Scientist: The target is a cupin from Alphaproteobacteria: MKQIAATERIVANYKTAPYKAYIDADGREIPGQSFVQFDDTFPEGAGFTLYRMAPGSSSQPHEHTCHEQFFVIEGEVTDNDGYVYKAGDFVLLKTGTQHFSTTEKGATLVVFVRELERNL

The starting nanobody, numbered sequentially, is: QVQLQESGGGLVQAGGSLRLSCAASGSISSIYVMGWYRQAPGKQRELVAAILFNGIEPYANSVKGRFTISRDNAANTVYLQMNSLKPEDTAVYYCNVLDRVDRSRADTYWGQGTQVTVSS

Folding the sequences together gives this model.
């Protein structure tokens, strides 16, 4: 059994992780949204990511081109239809769903998508 | 409970303008989002524009630059100014309000709808 090499283990705590500005599928920086992506085998912004929404921020109206799964680590997120995702929620939004989301006090999530959403 | 009163729909020629109004009344806690959706015959209801508690105004791409959302906070009223109207804008327009009851709950309310018809 071989040891894990230094370059084979990458670790961050969600409270101190190096979040960078989120760039959407149209190449726009989305204010108040940032992410951490370790797995570069996915397109930038896709795969398994830590995702942070600053207080008072919102996503753009968009359509999911694949299934989106996420887990709410901290805070809350409200969809445009009134559904509130709370800390501890594990969520699937199926391909073709359309929404925008907002947070009053901020949120931190783990997100998995195979590819980026399409802006509406 | 929250009640919504819509007004301002009607018939207009292409290139014309209309202004929709929606007044919210009743037992309001904290209005989180006010907005407009529309539904054309045989189509699903779609977002037109919204205005969030933080002042962010998401617009559908199809109306950007032509429609403007605004609100009067004292009157709990949202307006949709619709300029450069096209036959494709023909739909029933619905007012939508998200009332934030607490950090884990938001209630959604819908108006009865107002018809907008744009003739060519």
């Amino acid at each position: 059994m071989k040891q894990i090499a230094a370059t084979e283990r990458i670790v961050a705590n969600y409270k101190t992780a190096p979040y960078k500005a989120y760039i959407d599928a149209d190449g726009r920086e989305i204010p108040g949204q940032s992410f951490v992506q370790f797995d570069d085998t996915f397109p930038e912004g896709a795969g398994f990511t830590l995702y942070r929404m600053a207080p008072g921020s919102s996503s753009q109206p968009h359509e999911h081109t694949c299934h989106e799964q996420f887990f709410v680590i901290e805070g809350e997120v409200t969809d445009n239809d009134g559904y509130v995702y709370k800390a501890g929620d594990f969520v699937l939004l199926k391909t073709g769903t359309q929404h925008f989301s907002t947070t009053e006090k901020g949120a931190t999530l783990v997100v998995f998508v195979r590819e980026l959403e399409r802006n509406l | 409970q929250v009640q919504l009163q819509e007004s301002g729909g009607g018939l207009v020629q292409a290139g014309g303008s209309l202004r929709l109004s929606c007044a919210a009344s009743g037992s309001i806690s904290s209005i989180y989002v006010m907005g407009w959706y529309r539904q054309a015959p045989g189509k699903q209801r779609e977002l037109v524009a919204a205005i969030l508690f933080n002042g962010i105004e998401p617009y559908a791409n199809s109306v950007k630059g032509r429609f403007t959302i605004s609100r009067d906070n004292a009157a709990n009223t949202v307006y949709l100014q619709m300029n450069s109207l096209k036959p494709e804008d023909t739909a029933v327009y619905y007012c939508n309000v998200l009332d934030r009851v607490d950090r884990s709950r938001a209630d959604t309310y819908w108006g009865q709808g107002t018809q907008v018809t744009v003739s060519s």

Which site are we discussing?

Colleague: Strands around the target's Ser58, Thr78 and Thr102, with neighbouring loops. The starting binder has no reliable pose. All structures and binding outcomes here are computed, not measured.

Scientist: Does tryptophan in place of the binder's Leu98, in CDR3, make the association less stable?

Colleague: Yes, it is predicted to become less stable. Neither version docks convincingly, so contacts cannot say why. The starting sequence remains our reference.

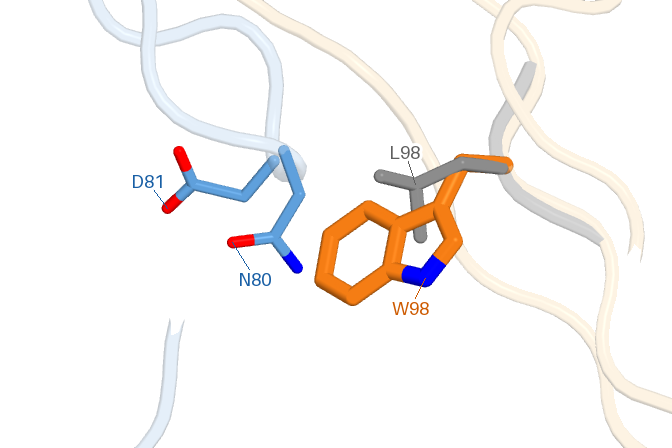
Tryptophan in place of Leu98 near target Asn80 and Asp81, with the old binder overlaid on the new pose, old side chain gray, new orange and target blue. The close-ups each come from a single predicted structure, whose polar contacts are dashed; the text counts only contacts that most of the models share.

Scientist: Assume leucine in place of Val33, tyrosine in place of Ile56 and aspartate in place of Ser104. Is binding predicted to drop?

Colleague: No, it's predicted to rise, and a credible pose appears. Leu33 in CDR1 meets the target's Phe100. Tyr56 in CDR2 lies against target Ser58 and Phe100 and hydrogen-bonds to Ser59's backbone, while Asp104 in CDR3 touches target Lys86. Covering an aromatic ring and pairing opposite charges could both help, but the credit is shared. This mutant becomes the reference.

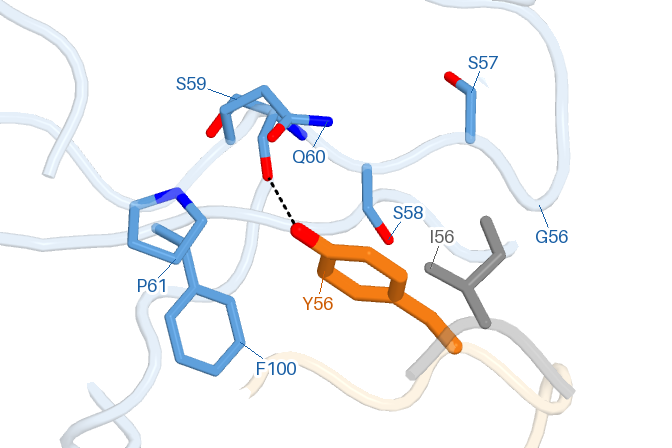
Tyrosine in place of Ile56, with target Ser58, Ser59 and Phe100.

Scientist: Does binding rise with alanine in place of Pro58 and aspartate in place of Arg103?

Colleague: No, the prediction stays about flat. Alanine, in CDR2, keeps proline's contacts with target Pro61 and Phe100. Arg103 only grazed the target, whereas aspartate forms a salt bridge with its Lys105. Contacts with target Thr102 are lost, perhaps offsetting that. Neither change is kept.

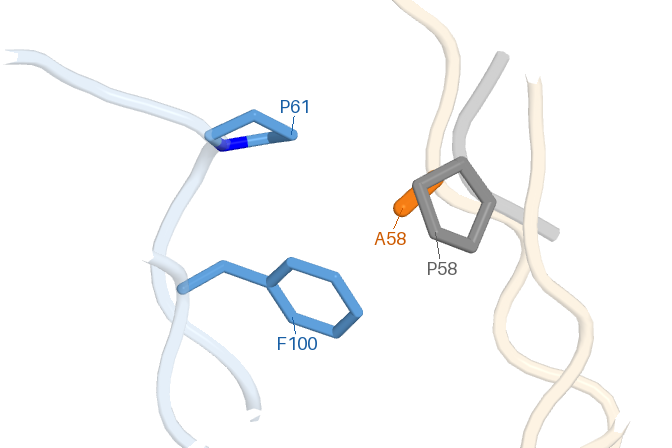
Alanine in place of Pro58, with target Pro61 and Phe100.

Scientist: Do valine in place of Phe53, glutamine in place of Arg103 and lysine in place of Asp104 destabilize the association?

Colleague: Yes, it is predicted to be less stable, and the pose becomes uncertain. Valine removes a CDR2 ring that covered target Thr102 and Glu104, and lysine brings positive charge toward target Lys86. Either could hurt, so the reference stands.

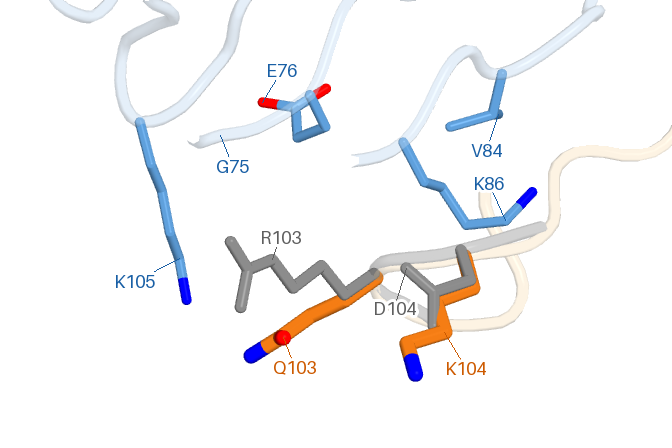
Lysine in place of Asp104 and glutamine in place of Arg103, near target Glu76, Val84 and Lys86.

Scientist: Suppose histidine in place of Tyr32. Is binding predicted to drop?

Colleague: No, it's predicted to rise. This CDR1 tyrosine rested on target Thr78 and Thr102, hydrogen-bonding to the latter's backbone. Histidine touches both threonines and hydrogen-bonds to target Glu104 instead. The smaller polar ring may fit this polar patch better. This is the new reference.

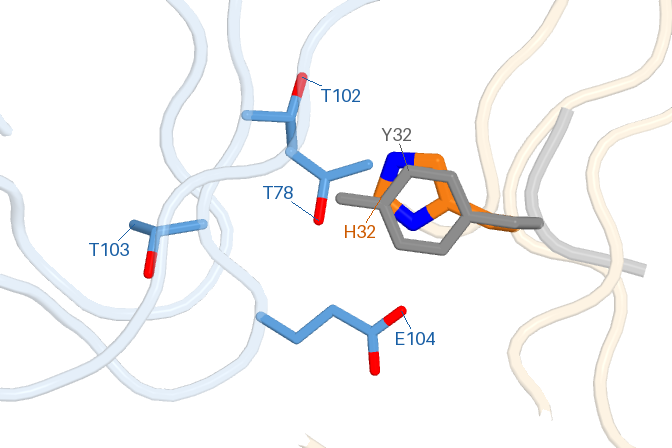
Histidine in place of Tyr32, with target Thr78, Thr102 and Glu104.

Scientist: Does binding rise after tyrosine in place of Leu52?

Colleague: No, predicted binding falls sharply. This CDR2 leucine nestled against target Phe100 and Thr102, and the mutant has no dependable pose. A larger, rigid ring probably lacks room, so leucine stays.

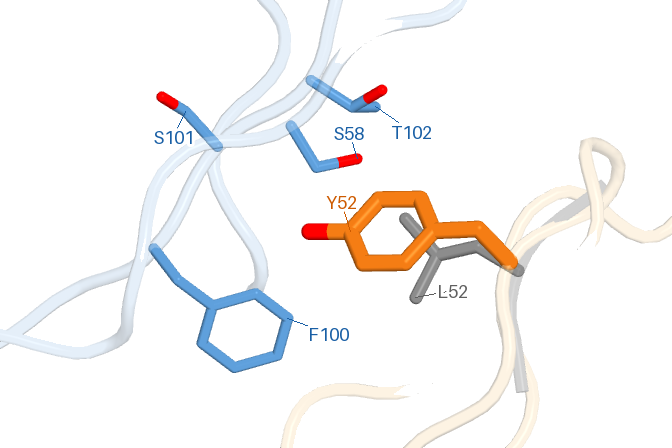
Tyrosine in place of Leu52, with target Phe100 and Thr102.

Scientist: Is the association less stable with alanine in place of His32, isoleucine in place of Phe53 and glutamine in place of Ala106?

Colleague: Yes, much less stable in the model, with no clear pose. Two rings that met target Thr102 and Glu104 disappear, along with histidine's hydrogen bond. Ala106 only brushed target Gly82 and Val84. I suspect the rings, but cannot separate the changes. None is kept.

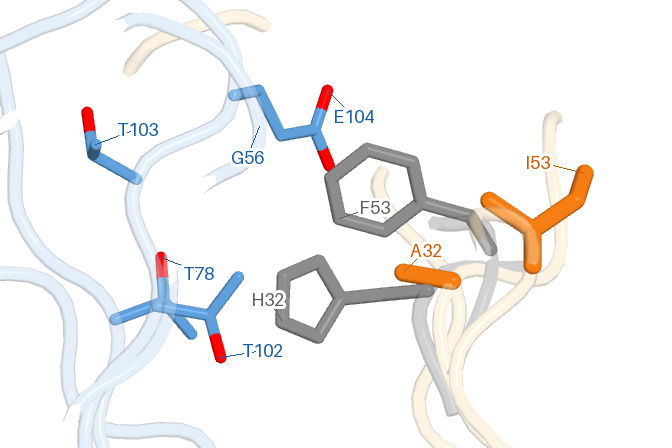
Alanine in place of His32 and isoleucine in place of Phe53, overlaid on the earlier pose near target Thr102 and Glu104.

Scientist: Assume histidine in place of Phe53 and tyrosine in place of Arg105. Should binding drop?

Colleague: Yes, it's predicted to drop steeply, and docking becomes unreliable. Phe53 covered target Gly56, Thr102 and Glu104, while Arg105 hardly reached target Val84. A smaller, more polar ring may pack less well, though tyrosine could also be responsible. The reference holds.

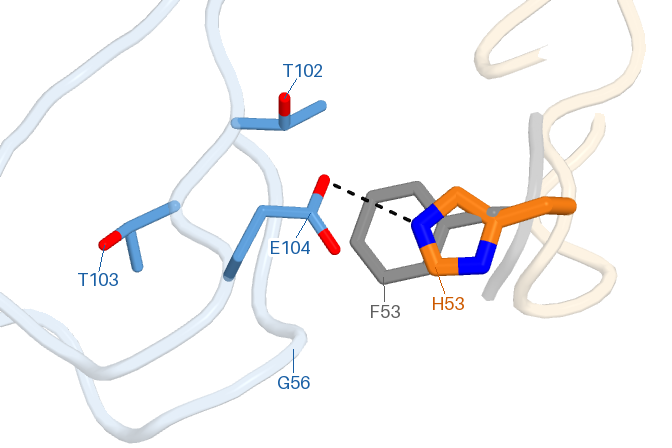
Histidine in place of Phe53, with target Gly56, Thr102 and Glu104.

Scientist: Does serine in place of Thr108 raise binding?

Colleague: No, it is expected to stay about flat. This CDR3 threonine hydrogen-bonded to the backbone of target Asp81, which serine just skims. That bond apparently contributes little. Threonine remains.

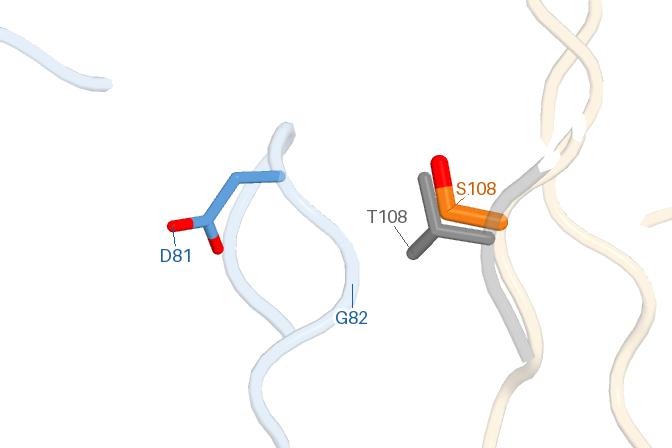
Serine in place of Thr108, with target Asp81 and Gly82.

Scientist: Does valine in place of Pro58 make the association less stable?

Colleague: No, it is predicted to become far more stable. In this reference proline touches only target Phe100, whereas valine reaches Pro61 too. The binder's Leu47 and Ala50 also gain contacts with that pair, and His32 switches its hydrogen bond to target Thr102. Valine's branched side chain plausibly fills this nonpolar patch better than proline or the earlier alanine. This becomes the reference.

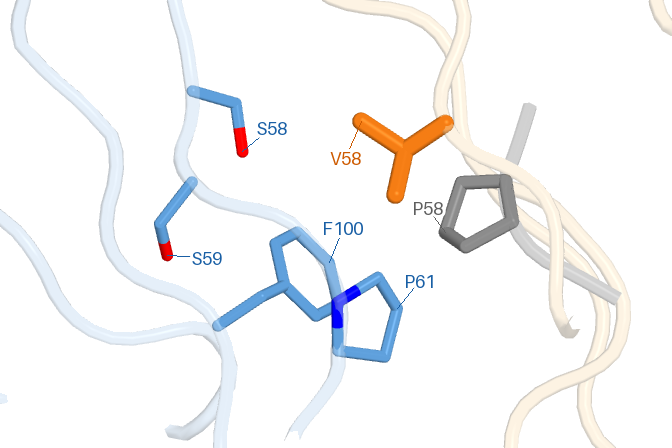
Valine in place of Pro58, with target Pro61 and Phe100.

Scientist: Take isoleucine in place of Leu52, tryptophan in place of Phe53 and arginine in place of Tyr56. Is binding predicted to drop?

Colleague: Yes, predicted to drop greatly. Isoleucine keeps target Thr102 but loses Gly56 and Ser57. Arginine bonds only to target Ser58, where tyrosine lay across Pro31 and Gly56 to Ser58 with backbone hydrogen bonds. Tryptophan touches more than phenylalanine did, yet the combination seems to fit worse. None carries forward.

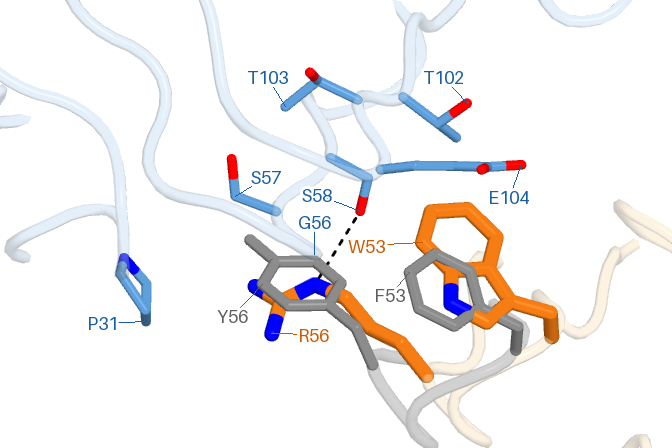
Arginine in place of Tyr56 and tryptophan in place of Phe53, with target Pro31, Ser58 and Glu104.

Scientist: Does binding rise with tyrosine in place of Asp104?

Colleague: No, it's predicted to fall. Both touch target Lys86, but tyrosine lacks the complementary charge, and the binder's Tyr56 also loses target Pro31. Either may matter. Aspartate stays.

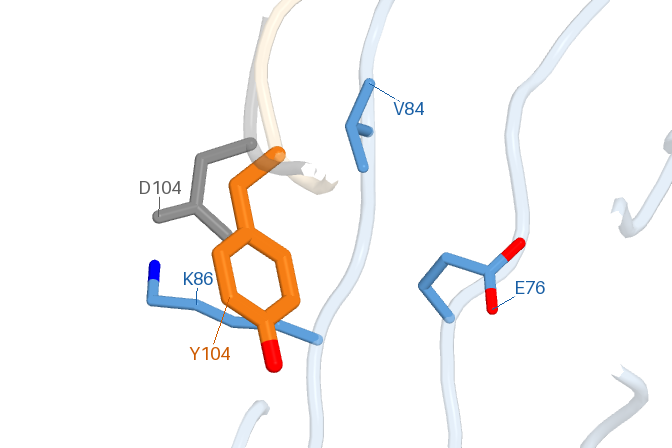
Tyrosine in place of Asp104, with target Val84 and Lys86.

Scientist: Do threonine in place of Leu98 and aspartate in place of Ala106 destabilize the association?

Colleague: Yes, severely by prediction, leaving no trustworthy pose. Leucine sat against target Asn80 and Gly82, and alanine lightly touched Thr78, Gly82 and Val84. Lost packing or a poorly accommodated charge could explain it. The reference is unchanged.

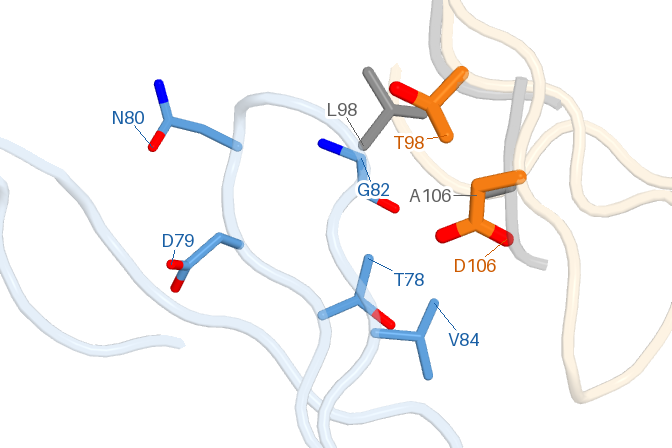
Threonine in place of Leu98 and aspartate in place of Ala106, overlaid on the earlier pose near target Asn80, Gly82 and Val84.

Scientist: Assume just lysine in place of Leu98. Is binding predicted to drop?

Colleague: Yes, predicted to drop heavily, again without a settled pose. Despite the target's nearby Asp79 and Asp81, this spot seems to favor leucine's compact nonpolar shape over a long, charged chain. Leucine is retained.

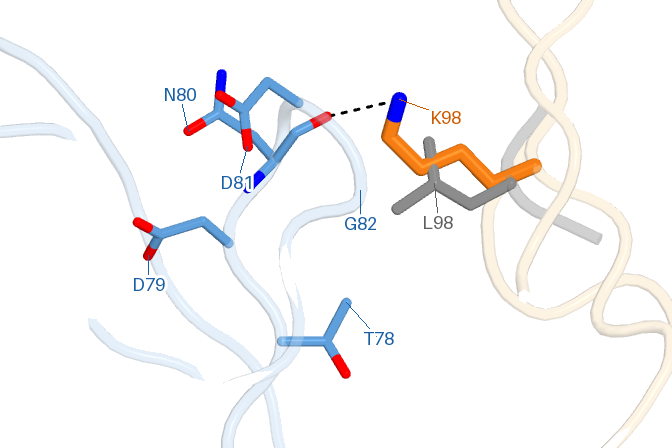
Lysine in place of Leu98, with target Asp79, Asn80, Asp81 and Gly82.

Scientist: Does binding rise after serine in place of Asn54 and proline in place of Asp107?

Colleague: Yes, it rises in the model. Serine, in CDR2, preserves asparagine's backbone hydrogen bond to target Gly56, and position 107 has no lasting target contact either way. Elsewhere, the binder's His32, Leu33 and Leu52 gain packing. Proline might stiffen CDR3, but the direct contacts don't explain the gain. This becomes the reference.

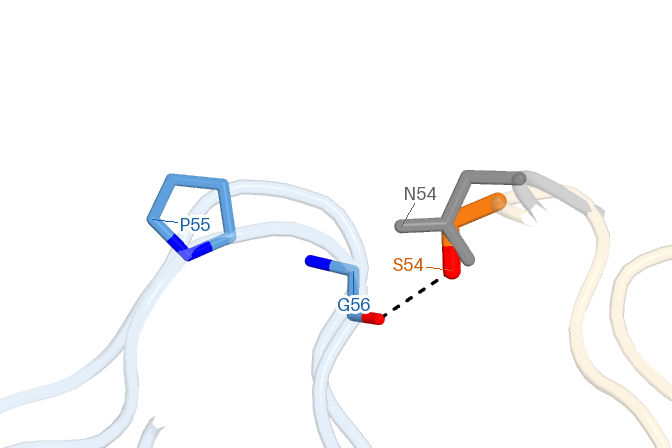
Serine in place of Asn54, with target Pro55 and Gly56.

Scientist: Does proline in place of Leu98 make the association less stable?

Colleague: Yes, it is predicted to be far less stable. Leucine now rests on target Thr78 and Gly82, while proline only grazes Asn80 to Gly82. The binder's Val101 gains backbone hydrogen bonds, but its Asp104 loses a salt bridge with target Lys86, suggesting that CDR3 shifts. Leucine stays.

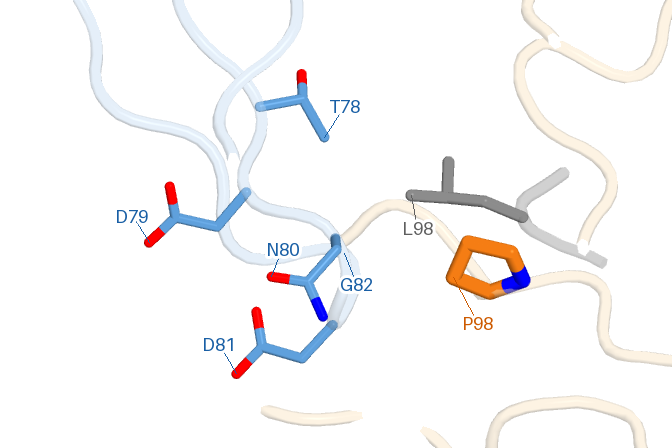
Proline in place of Leu98, with target Thr78, Asn80 and Gly82.

Scientist: Which design is best overall?

Colleague: The mutant carrying His32, Leu33, Ser54, Tyr56, Val58, Asp104 and Pro107. It has a confident modelled interface and far better predicted binding than the start: QVQLQESGGGLVQAGGSLRLSCAASGSISSIHLMGWYRQAPGKQRELVAAILFSGYEVYANSVKGRFTISRDNAANTVYLQMNSLKPEDTAVYYCNVLDRVDRDRAPTYWGQGTQVTVSS

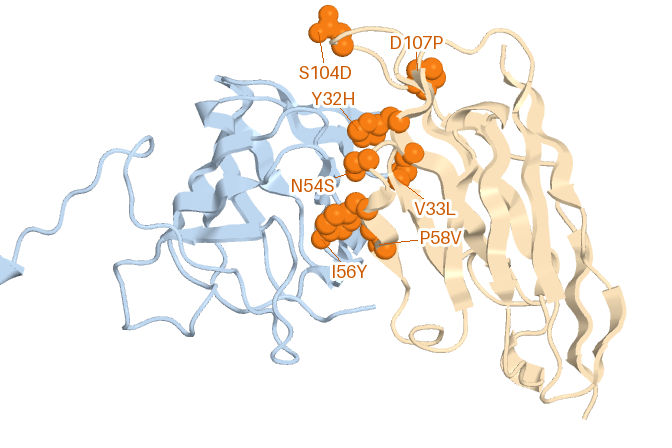
The final complex, target pale blue and binder pale orange, with side chains differing from the start as orange spheres.

Scientist: What does this target want from a binder?

Colleague: The predictions favor nonpolar cover for its Phe100 and Pro61, supplied by binder Leu33, Leu47, Ala50 and especially Val58. Along the target's Gly56 to Ser58 and Thr102 to Glu104, they favor binder Leu52, aromatic Phe53 and Tyr56, and hydrogen-bonding His32 and Ser54, though several of these are only assessed in combinations. In CDR3, they favor Leu98 against target Thr78 and Gly82, and acidic Asp104 facing target Lys86, while the unvaried Arg100 pairs with target Glu76 and Glu104. They argue against a bulky ring at binder position 52, losing the negative charge at 104, or putting tryptophan, lysine or proline at 98.